The starting design is a 66-residue minibinder that rests its second and third helices against the strands of a bacterial formylmethanofuran dehydrogenase subunit E family protein. Every structure and outcome here is a computational prediction, and none has been tested in the lab.

Target: MRTSNFVMTAGMAHRFAKVWVVMAICGFAPAPAGADELATKSAAAGDAATSRSHAGRNEWNRGREPKDWWNEIENRHGHVGPWNVLGYRMGKAILRECKAEWGDHSVVVTSHIPMRMPYSCILDGLAVGTGNSEGRLDLKSAEVASVEFMHISARPVDRSAKGVVLKPNPAFIRKIEGGTVKDLDRFSKDCEDAPEGELFSITSLPPGNAP

Starting design: PRRRVRLGDPDNLSDAERAELRRILRENGIDVSKITDEQIDQRAKAVADMMDGVEIDVKVFVEIIR

Predicted starting complex, target first:
């Protein structure tokens, strides 16, 4: 008659607990709900904290859309390139499709791009085009593996509303990737003047966990 | 109604899930011969995150790859 001695039970439980702690820490990602909560807190804080220029702290950037968006990009970015103008054009399209007003904090925009120059320049264009900002968490970025997978997603704060996904036109992207500093002005004007369909496609994004 | 695919775990796709997503891409005219498992996983995760869940909208998945 053989009896089995098992010492493994205590050791297995110990190792398992350590693995779970590490996985939980590494797996955390920012949730869209966090952006919504910060927007609510910012509006409340605006009402509580007396600012020099605003009686209504929940107005966000309403009424402050720049008349000269090209100059506004230049002030923010230091120059104007085609990646900025593309971001601006996508930002304007997002506001239209989501029925949002410039700077009203009603839409969270996430740019899925390689986080290196020149692709990161899209972010400053999106900021000027929407009135959104990284600091308000209504403009976000996420790394993608390659240029061909770039896309911009936009989701209204109202989770029951439809969002949009914008896909930059690969032919246009290849054109401006091939340019140099000598092409910045010409390609920026090309991007400014092009029909939207030459720059990007738009796909509706259904509500998240809603059917 | 838009077609959706439910994933068991968007961070860890099964071979069967990858195969179904490739079939969907082929049905929509996309050449999958040069698309790696890692690329499938990344794009499926991105769509699941956009939808705040484990379901992915097929049209969105196809169009961001197209």
């Amino acid at each position: 008659m053989r009896t089995s001695n098992f010492v493994m039970t205590a050791g297995m439980a110990h190792r398992f607990a350590k693995v779970w702690v590490v996985m939980a820490i590494c797996g955390f990602a920012p949730a869209p709900a966090g952006a919504d909560e910060l927007a609510t807190k910012s509006a409340a804080a605006g009402d509580a904290a007396t600012s020099r220029s605003h009686a209504g702290r929940n107005e966000w950037n309403r009424g402050r859309e720049p008349k000269d968006w090209w100059n506004e990009i230049e002030n923010r970015h230091g120059h104007v390139g085609p990646w900025n103008v593309l971001g601006y054009r996508m930002g304007k399209a997002i506001l239209r499709e989501c029925k949002a007003e410039w700077g009203d904090h009603s839409v969270v925009v996430t740019s899925h791009i390689p986080m290196r120059m020149p692709y990161s320049c899209i972010l400053d264009g999106l900021a000027v085009g929407t009135g959104n900002s990284e600091g308000r968490l209504d403009l976000k970025s996420a790394e993608v593996a390659s240029v061909e997978f770039m896309h911009i997603s936009a989701r209204p704060v109202d989770r029951s509303a439809k969002g949009v996904v914008l896909k930059p036109n690969p032919a246009f992207i290849r054109k401006i990737e091939g340019g140099t500093v000598k092409d910045l002005d010409r390609f920026s004007k090309d991007c400014e003047d092009a029909p939207e369909g030459e720059l990007f496609s738009i796909t509706s994004l259904p509500p998240g966990n809603a059917p | 109604p838009r077609r959706r695919v439910r994933l068991g775990d968007p961070d860890n796709l099964s071979d069967a899930e990858r195969a179904e997503l490739r079939r969907i891409l082929r049905e929509n005219g996309i050449d999958v011969s040069k698309i790696t498992d890692e690329q499938i996983d990344q794009r499926a995760k991105a769509v699941a995150d956009m939808m705040d869940g484990v379901e992915i909208d097929v049209k969105v998945f196809v169009e961001i790859i197209r």

Below, residues numbered above 100 are the target's, and the rest are the binder's. On helix 2, Gln39 and Arg43 lean on Phe149, while Met50 lies across His151, Ser153, Val165 and Leu205. On helix 3, Lys59 meets Thr203 and Ile64 meets His151. Arg2 hydrogen-bonds to Ser204 and joins Asp57 against Pro206, and Asp52 forms a salt bridge with Arg159.

## A ring at position 51

What does p.Met51Phe do? It is predicted to impair binding severely. Met51, on helix 2, only grazes the target's Arg155, Leu205, Pro206 and Asn209, yet with phenylalanine the binder has no reliable pose. A rigid ring may fit this edge less easily than a flexible chain.

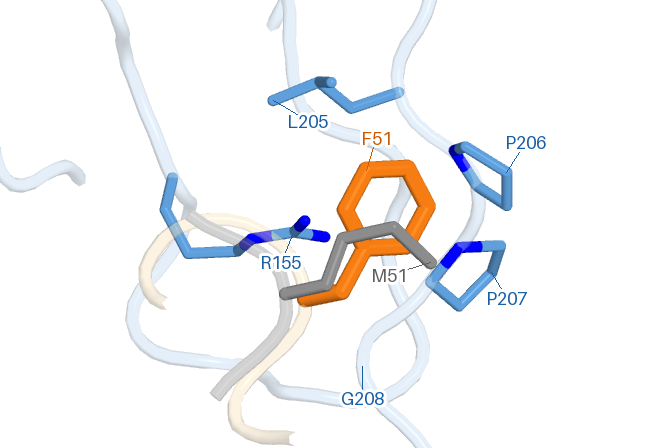
The p.Met51Phe edit, with the old side chain gray, the new one orange, and target residues including Arg155, Leu205 and Pro206 blue. In every panel, a dashed line is a polar contact in that particular model; the discussion ignores those that don't recur across predictions.

## A ring at position 50

How does p.Met50Phe fare? It underperforms badly in silico. Met50 touches four target side chains and makes a backbone hydrogen bond to Arg155, whereas the variant cannot be placed with confidence. The ring is plausibly too bulky to lie against these strands.

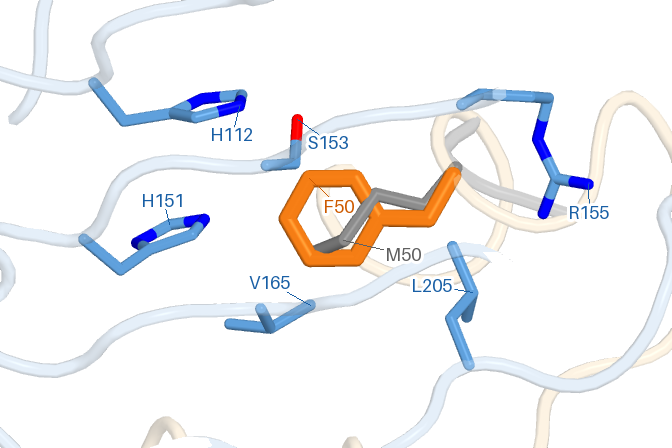
The p.Met50Phe edit beside the target's His151, Ser153, Val165 and Leu205.

## Aromatics at 42 and 52

What about p.Gln42Phe/p.Asp52Trp? The predicted effect is strongly negative. Gln42 on helix 2 scarcely reaches the target's Ala145, but the loop residue Asp52 has a salt bridge to Arg159 that tryptophan cannot make. That loss could explain why no dependable pose emerges, though either edit may be responsible.

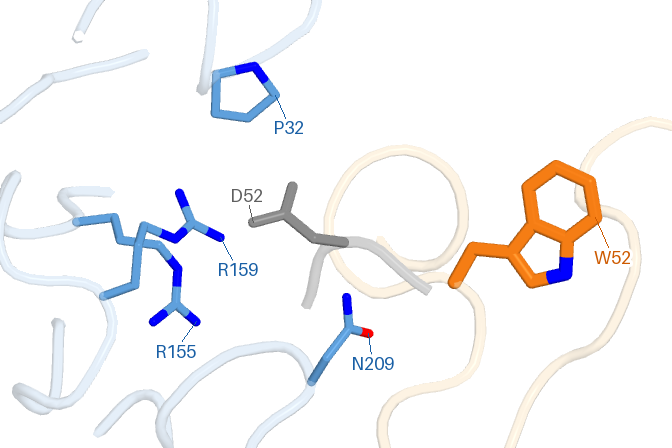
The p.Asp52Trp edit, laid onto the earlier pose, near the target's Arg155, Arg159 and Asn209.

## Two lysines

Does p.Gln39Lys/p.Glu63Lys help or hurt? It is expected to hurt. Gln39 rests on the target's Phe149 and Glu63 brushes Lys167 and Thr203, but with lysines the placement becomes uncertain. Added positive charge near Lys167 is one possible cause.

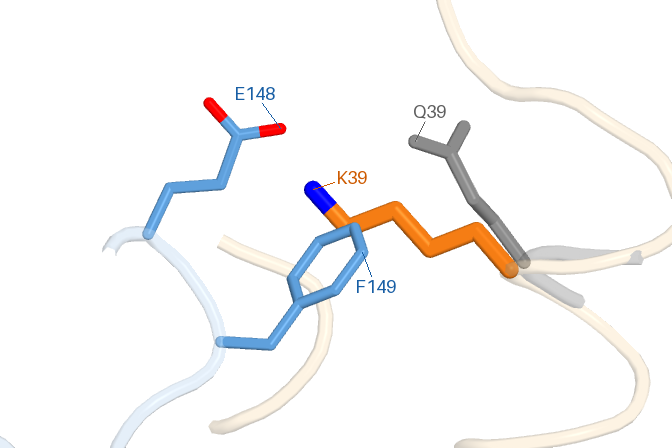
The p.Gln39Lys edit, overlaid on the earlier pose, with the target's Glu148 and Phe149.

## Hydrophobic swaps at 50 and 65

What follows from p.Met50Leu/p.Ile65Phe? The pair is predicted to improve binding, and this becomes the working design. Leu50 keeps the backbone hydrogen bond to the target's Arg155 without methionine's steady packing, and position 65 on helix 3 has no lasting target contact before or after. The contacts do not explain the gain, and neither edit can claim it alone.

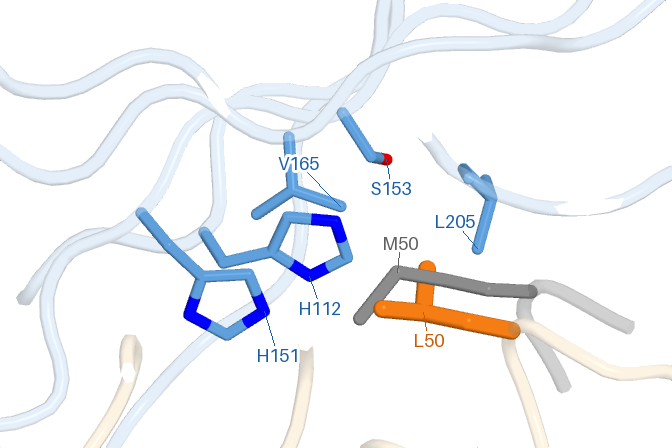
The p.Met50Leu edit among the target's His151, Ser153, Val165 and Leu205.

## An acid at position 39

How does p.Gln39Asp compare? It underperforms the working design by a wide margin in silico. Glutamine lies against the target's Phe149, and with aspartate no convincing pose is found. A shorter, charged side chain may suit this aromatic surface poorly, at least with its present neighbors.

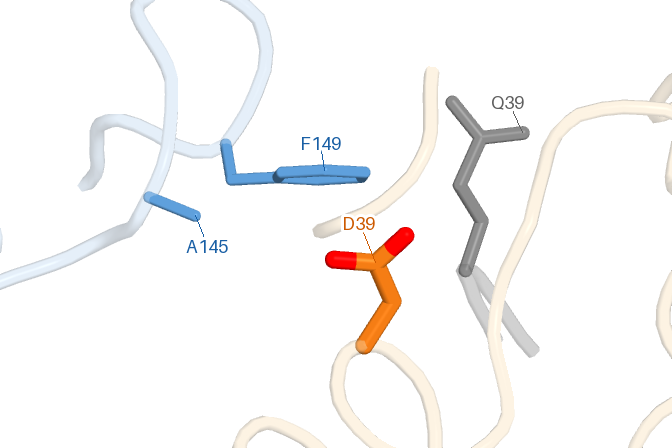
The p.Gln39Asp edit near the target's Ala145 and Phe149.

## Smaller relatives at 2 and 64

What is the effect of p.Arg2Lys/p.Ile64Val? It is expected to hurt a great deal. Arg2 hydrogen-bonds to the target's Ser204, and Ile64 touches His151 while making a backbone bond to Lys167. The variant has no trustworthy pose. Lysine offers fewer hydrogen-bonding options and valine has less reach, so either could contribute.

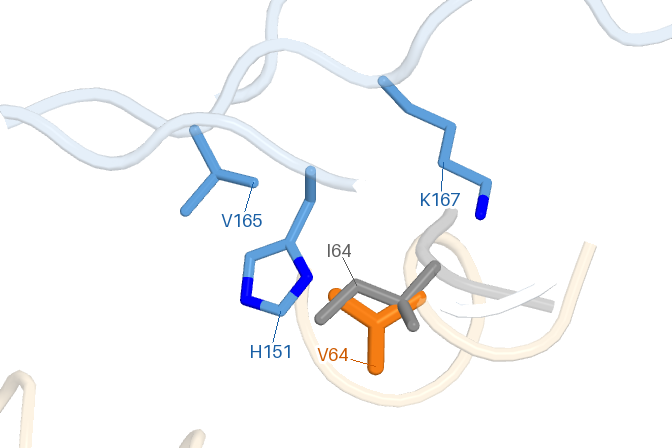
The p.Ile64Val edit with the target's His151, Val165 and Lys167.

## An isomer at position 64

And p.Ile64Leu on its own? The predicted effect is positive, so the edit is carried forward. Leu64 stays against the target's His151, while the backbone hydrogen bond to Lys167 passes to Arg66. At Phe149, Ala46 gains contact as Gln39 loses it. Moving the side chain's branch point outward suits a helix and may let both helices settle differently.

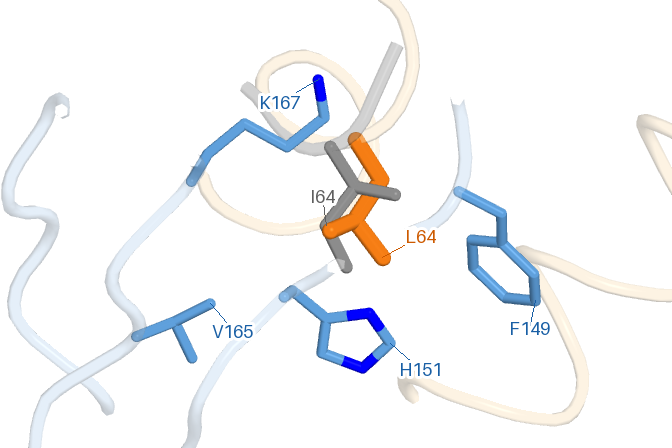
The p.Ile64Leu edit beside the target's Phe149, His151, Val165 and Lys167.

## Arginines near the ends

What happens with p.Arg4Met/p.Arg66His? Binding is predicted to be greatly impaired. Position 4, on the first strand, loses its faint touch on the target's Pro206, Pro207 and Asn209. His66 merely skims Lys167 and Pro170, without Arg66's backbone hydrogen bond. Both ends of the binder may be loosened.

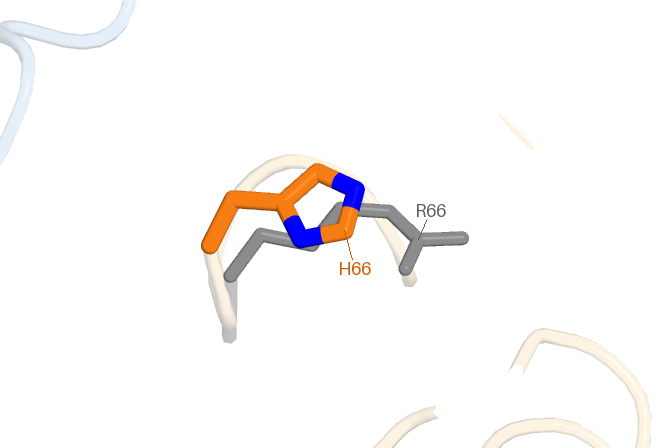
The p.Arg66His edit, with no target residue near enough to draw.

## The middle of helix 2

Where does p.Arg43Thr/p.Ala46Lys lead? To a large negative predicted effect. Both original residues sit against the target's Phe149. Thr43 hardly reaches it, and Lys46 instead hydrogen-bonds to His112 and the backbone of Glu143. Gln39 and Phe65 pick up Phe149, and Leu64 gains a backbone bond to Lys167, but these additions apparently cannot replace the original packing.

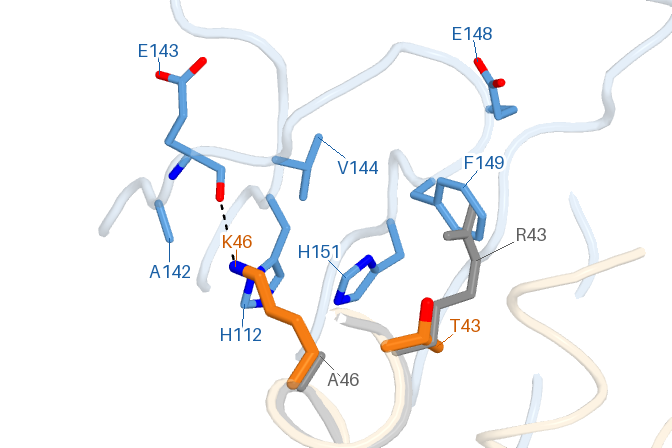
The p.Arg43Thr/p.Ala46Lys edits with the target's His112, Glu143 and Phe149.

## Branched side chains at 54 and 64

How does p.Val54Ile/p.Leu64Val perform? It underperforms heavily in silico. Loop position 54 loses a glancing contact with the target's Asn209. Val64 touches Val165 and Lys167 as well as His151, but Ala46 leaves Phe149 and Arg66 loses its bond to Lys167. Valine may gain local contacts at the expense of the wider fit.

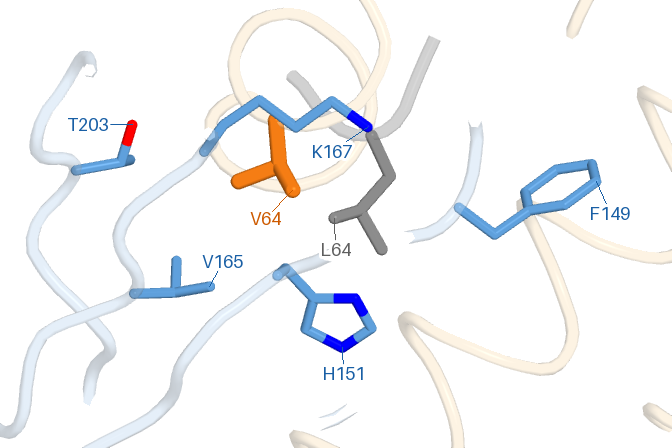
The p.Leu64Val edit among the target's His151, Val165 and Lys167.

## A longer acid at 57

What does one extra carbon do in p.Asp57Glu? It is expected to hurt substantially. Either acid, on the second strand, rests on the target's Pro206, but with glutamate Arg2 no longer does. The longer side chain may displace its neighbor from their shared proline.

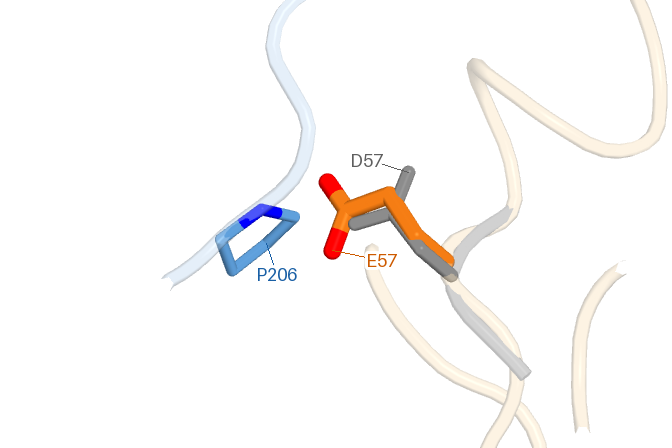
The p.Asp57Glu edit beside the target's Pro206.

## Tyrosine at 55, glutamine at 64

What comes of p.Glu55Tyr/p.Leu64Gln? The pair is predicted to impair binding sharply. Glu55, on the second strand, has no stable target contact, while Leu64 lies on His151. The variant's pose is unresolved. A polar amide in leucine's place is the likelier cause, although it is not tested alone.

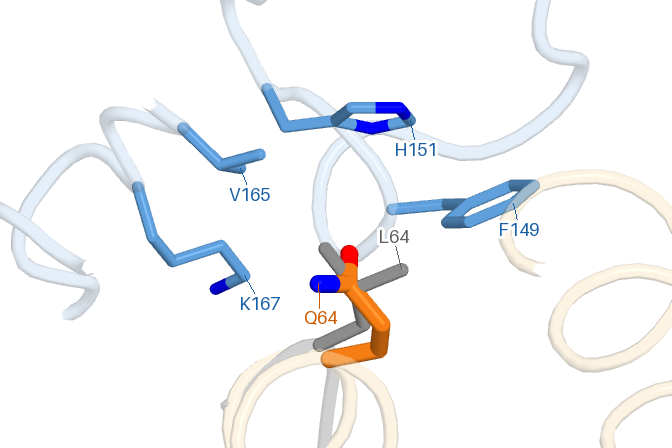
The p.Leu64Gln edit, laid onto the earlier pose, near the target's His151, Val165 and Lys167.

## Tyrosine at 57, arginine at 64

How about p.Asp57Tyr/p.Leu64Arg? This design falls far below the working design in silico. The original residues meet the target's Pro206 and His151 respectively, and their replacements yield no credible placement. Arginine may be repelled by Lys167, and tyrosine may crowd Pro206.

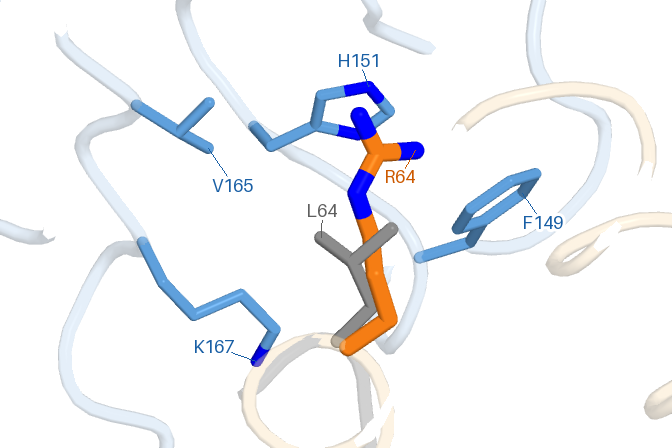
The p.Leu64Arg edit, overlaid on the earlier pose, with the target's His151, Val165 and Lys167.

## Around the C-terminus

What does p.Glu63Ala/p.Arg66Lys bring? It outperforms the working design in silico and takes its place. Ala63 keeps glutamate's contact with the target's Thr203, Lys66 keeps the backbone bond to Lys167, and Val60 now meets Leu205. A small, helix-friendly alanine may help seat helix 3, but the two edits' contributions cannot be separated.

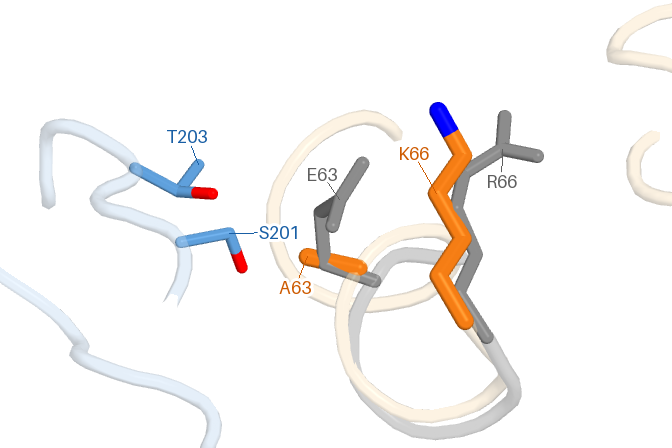
The p.Glu63Ala/p.Arg66Lys edits with the target's Ser201 and Thr203.

## Where helix 2 meets the loop

How does p.Met51Phe/p.Gly53Asp turn out? The predicted effect is markedly negative. Met51 by now rests on the target's Pro206 and makes a backbone hydrogen bond to Asn209. Phe51 adds Leu205 but gives up that bond, and position 53 has no steady contact either way. Gln39 and Arg43 gain polar contacts with Glu148, while Ala46 loses Phe149 and Lys66 loses its Lys167 bond, suggesting a disturbance across the interface.

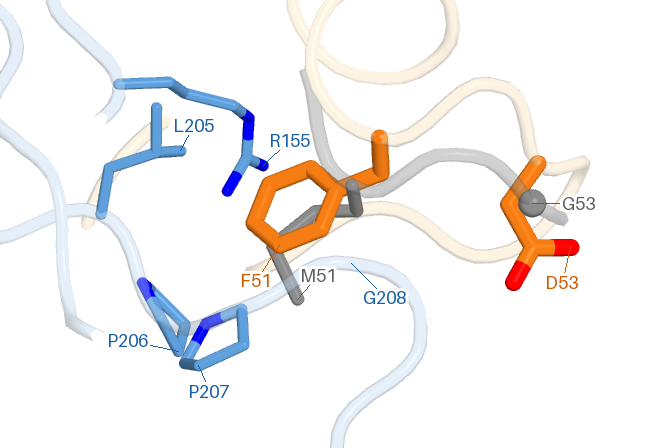
The p.Met51Phe/p.Gly53Asp edits near the target's Arg155, Leu205 and Pro206.

## Charges at 39 and 43

Which way does p.Gln39Asp/p.Arg43Leu go? It is predicted to impair binding. Asp39 and Phe65 gain contact with the target's Phe149, and Leu43 retains arginine's. Leu50 also reaches Ser153, and Leu64 bonds to Lys167. However, Gln42 leaves Phe149, and Arg2 loses a hydrogen bond to Ser204 along with its hold on Pro206. Those losses may outweigh the gains.

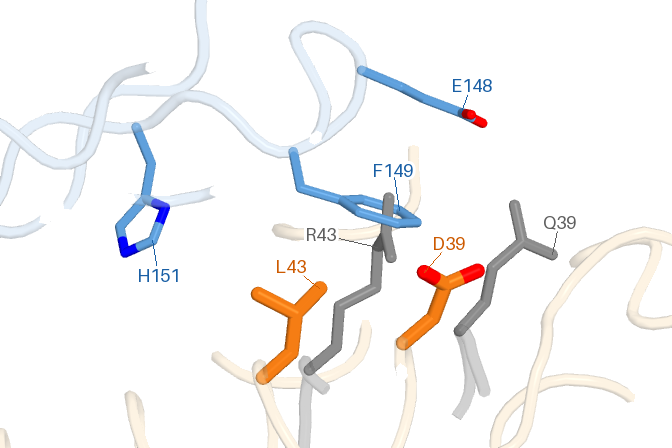
The p.Gln39Asp/p.Arg43Leu edits beside the target's Glu148, Phe149 and His151.

## A more hydrophobic helix 2

What results from p.Arg43Leu/p.Met51Phe? It is expected to hurt considerably. Leu43 stays on the target's Phe149, and Phe51 again trades the Asn209 bond for contact with Leu205. The binder shifts, taking Gln42 and Ala46 off Phe149 and Val60 off Leu205. The ring is a reasonable suspect, since it also fares badly alone.

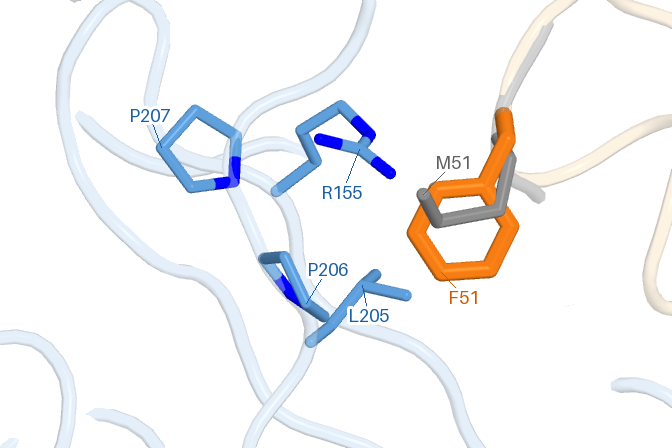
The p.Met51Phe edit with the target's Arg155, Leu205, Pro206 and Pro207.

## What this target wants

The best design carries p.Met50Leu/p.Glu63Ala/p.Ile64Leu/p.Ile65Phe/p.Arg66Lys. It far outperforms the start in silico, with a confidently predicted interface.

Final design: PRRRVRLGDPDNLSDAERAELRRILRENGIDVSKITDEQIDQRAKAVADLMDGVEIDVKVFVALFK

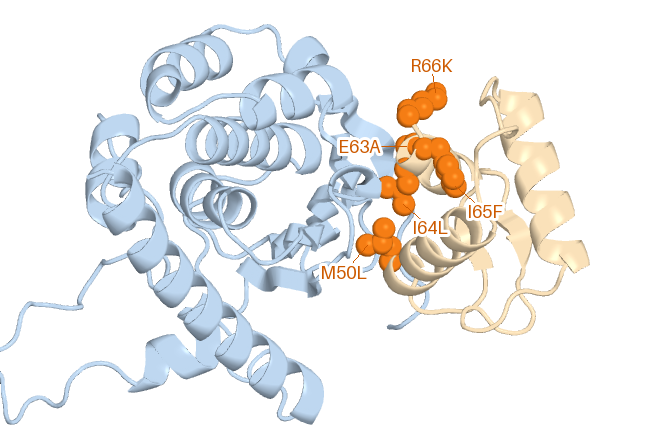
The whole final complex, with the target pale blue, the binder pale orange, and side chains that differ from the start as orange spheres.

The predictions favor modest aliphatic side chains against the target's strands: Leu50 and Val60 on Leu205, Ala63 on Thr203, and Leu64 on His151. Leucine at 64 is the only gain traced to a single edit. On helix 2, they favor keeping Gln42, Arg43 and Ala46 around the target's Phe149, and a flexible Met51 against Pro206.

Around this core, the favored design keeps Arg2 on the target's Ser204 and Pro206, a short Asp57 on that same proline, and Asp52 paired with Arg159. Backbone hydrogen bonds link Leu50 to Arg155, Met51 to Asn209, and Lys66 to Lys167.

The predictions argue against phenylalanine at binder positions 50 or 51, aspartate at 39 and glutamate at 57. Valine, glutamine and arginine at 64 also fare poorly, though always alongside another edit. Above all, they disfavor buying new contacts at the cost of helix 2's fit around Phe149 or Arg2's hold on the target.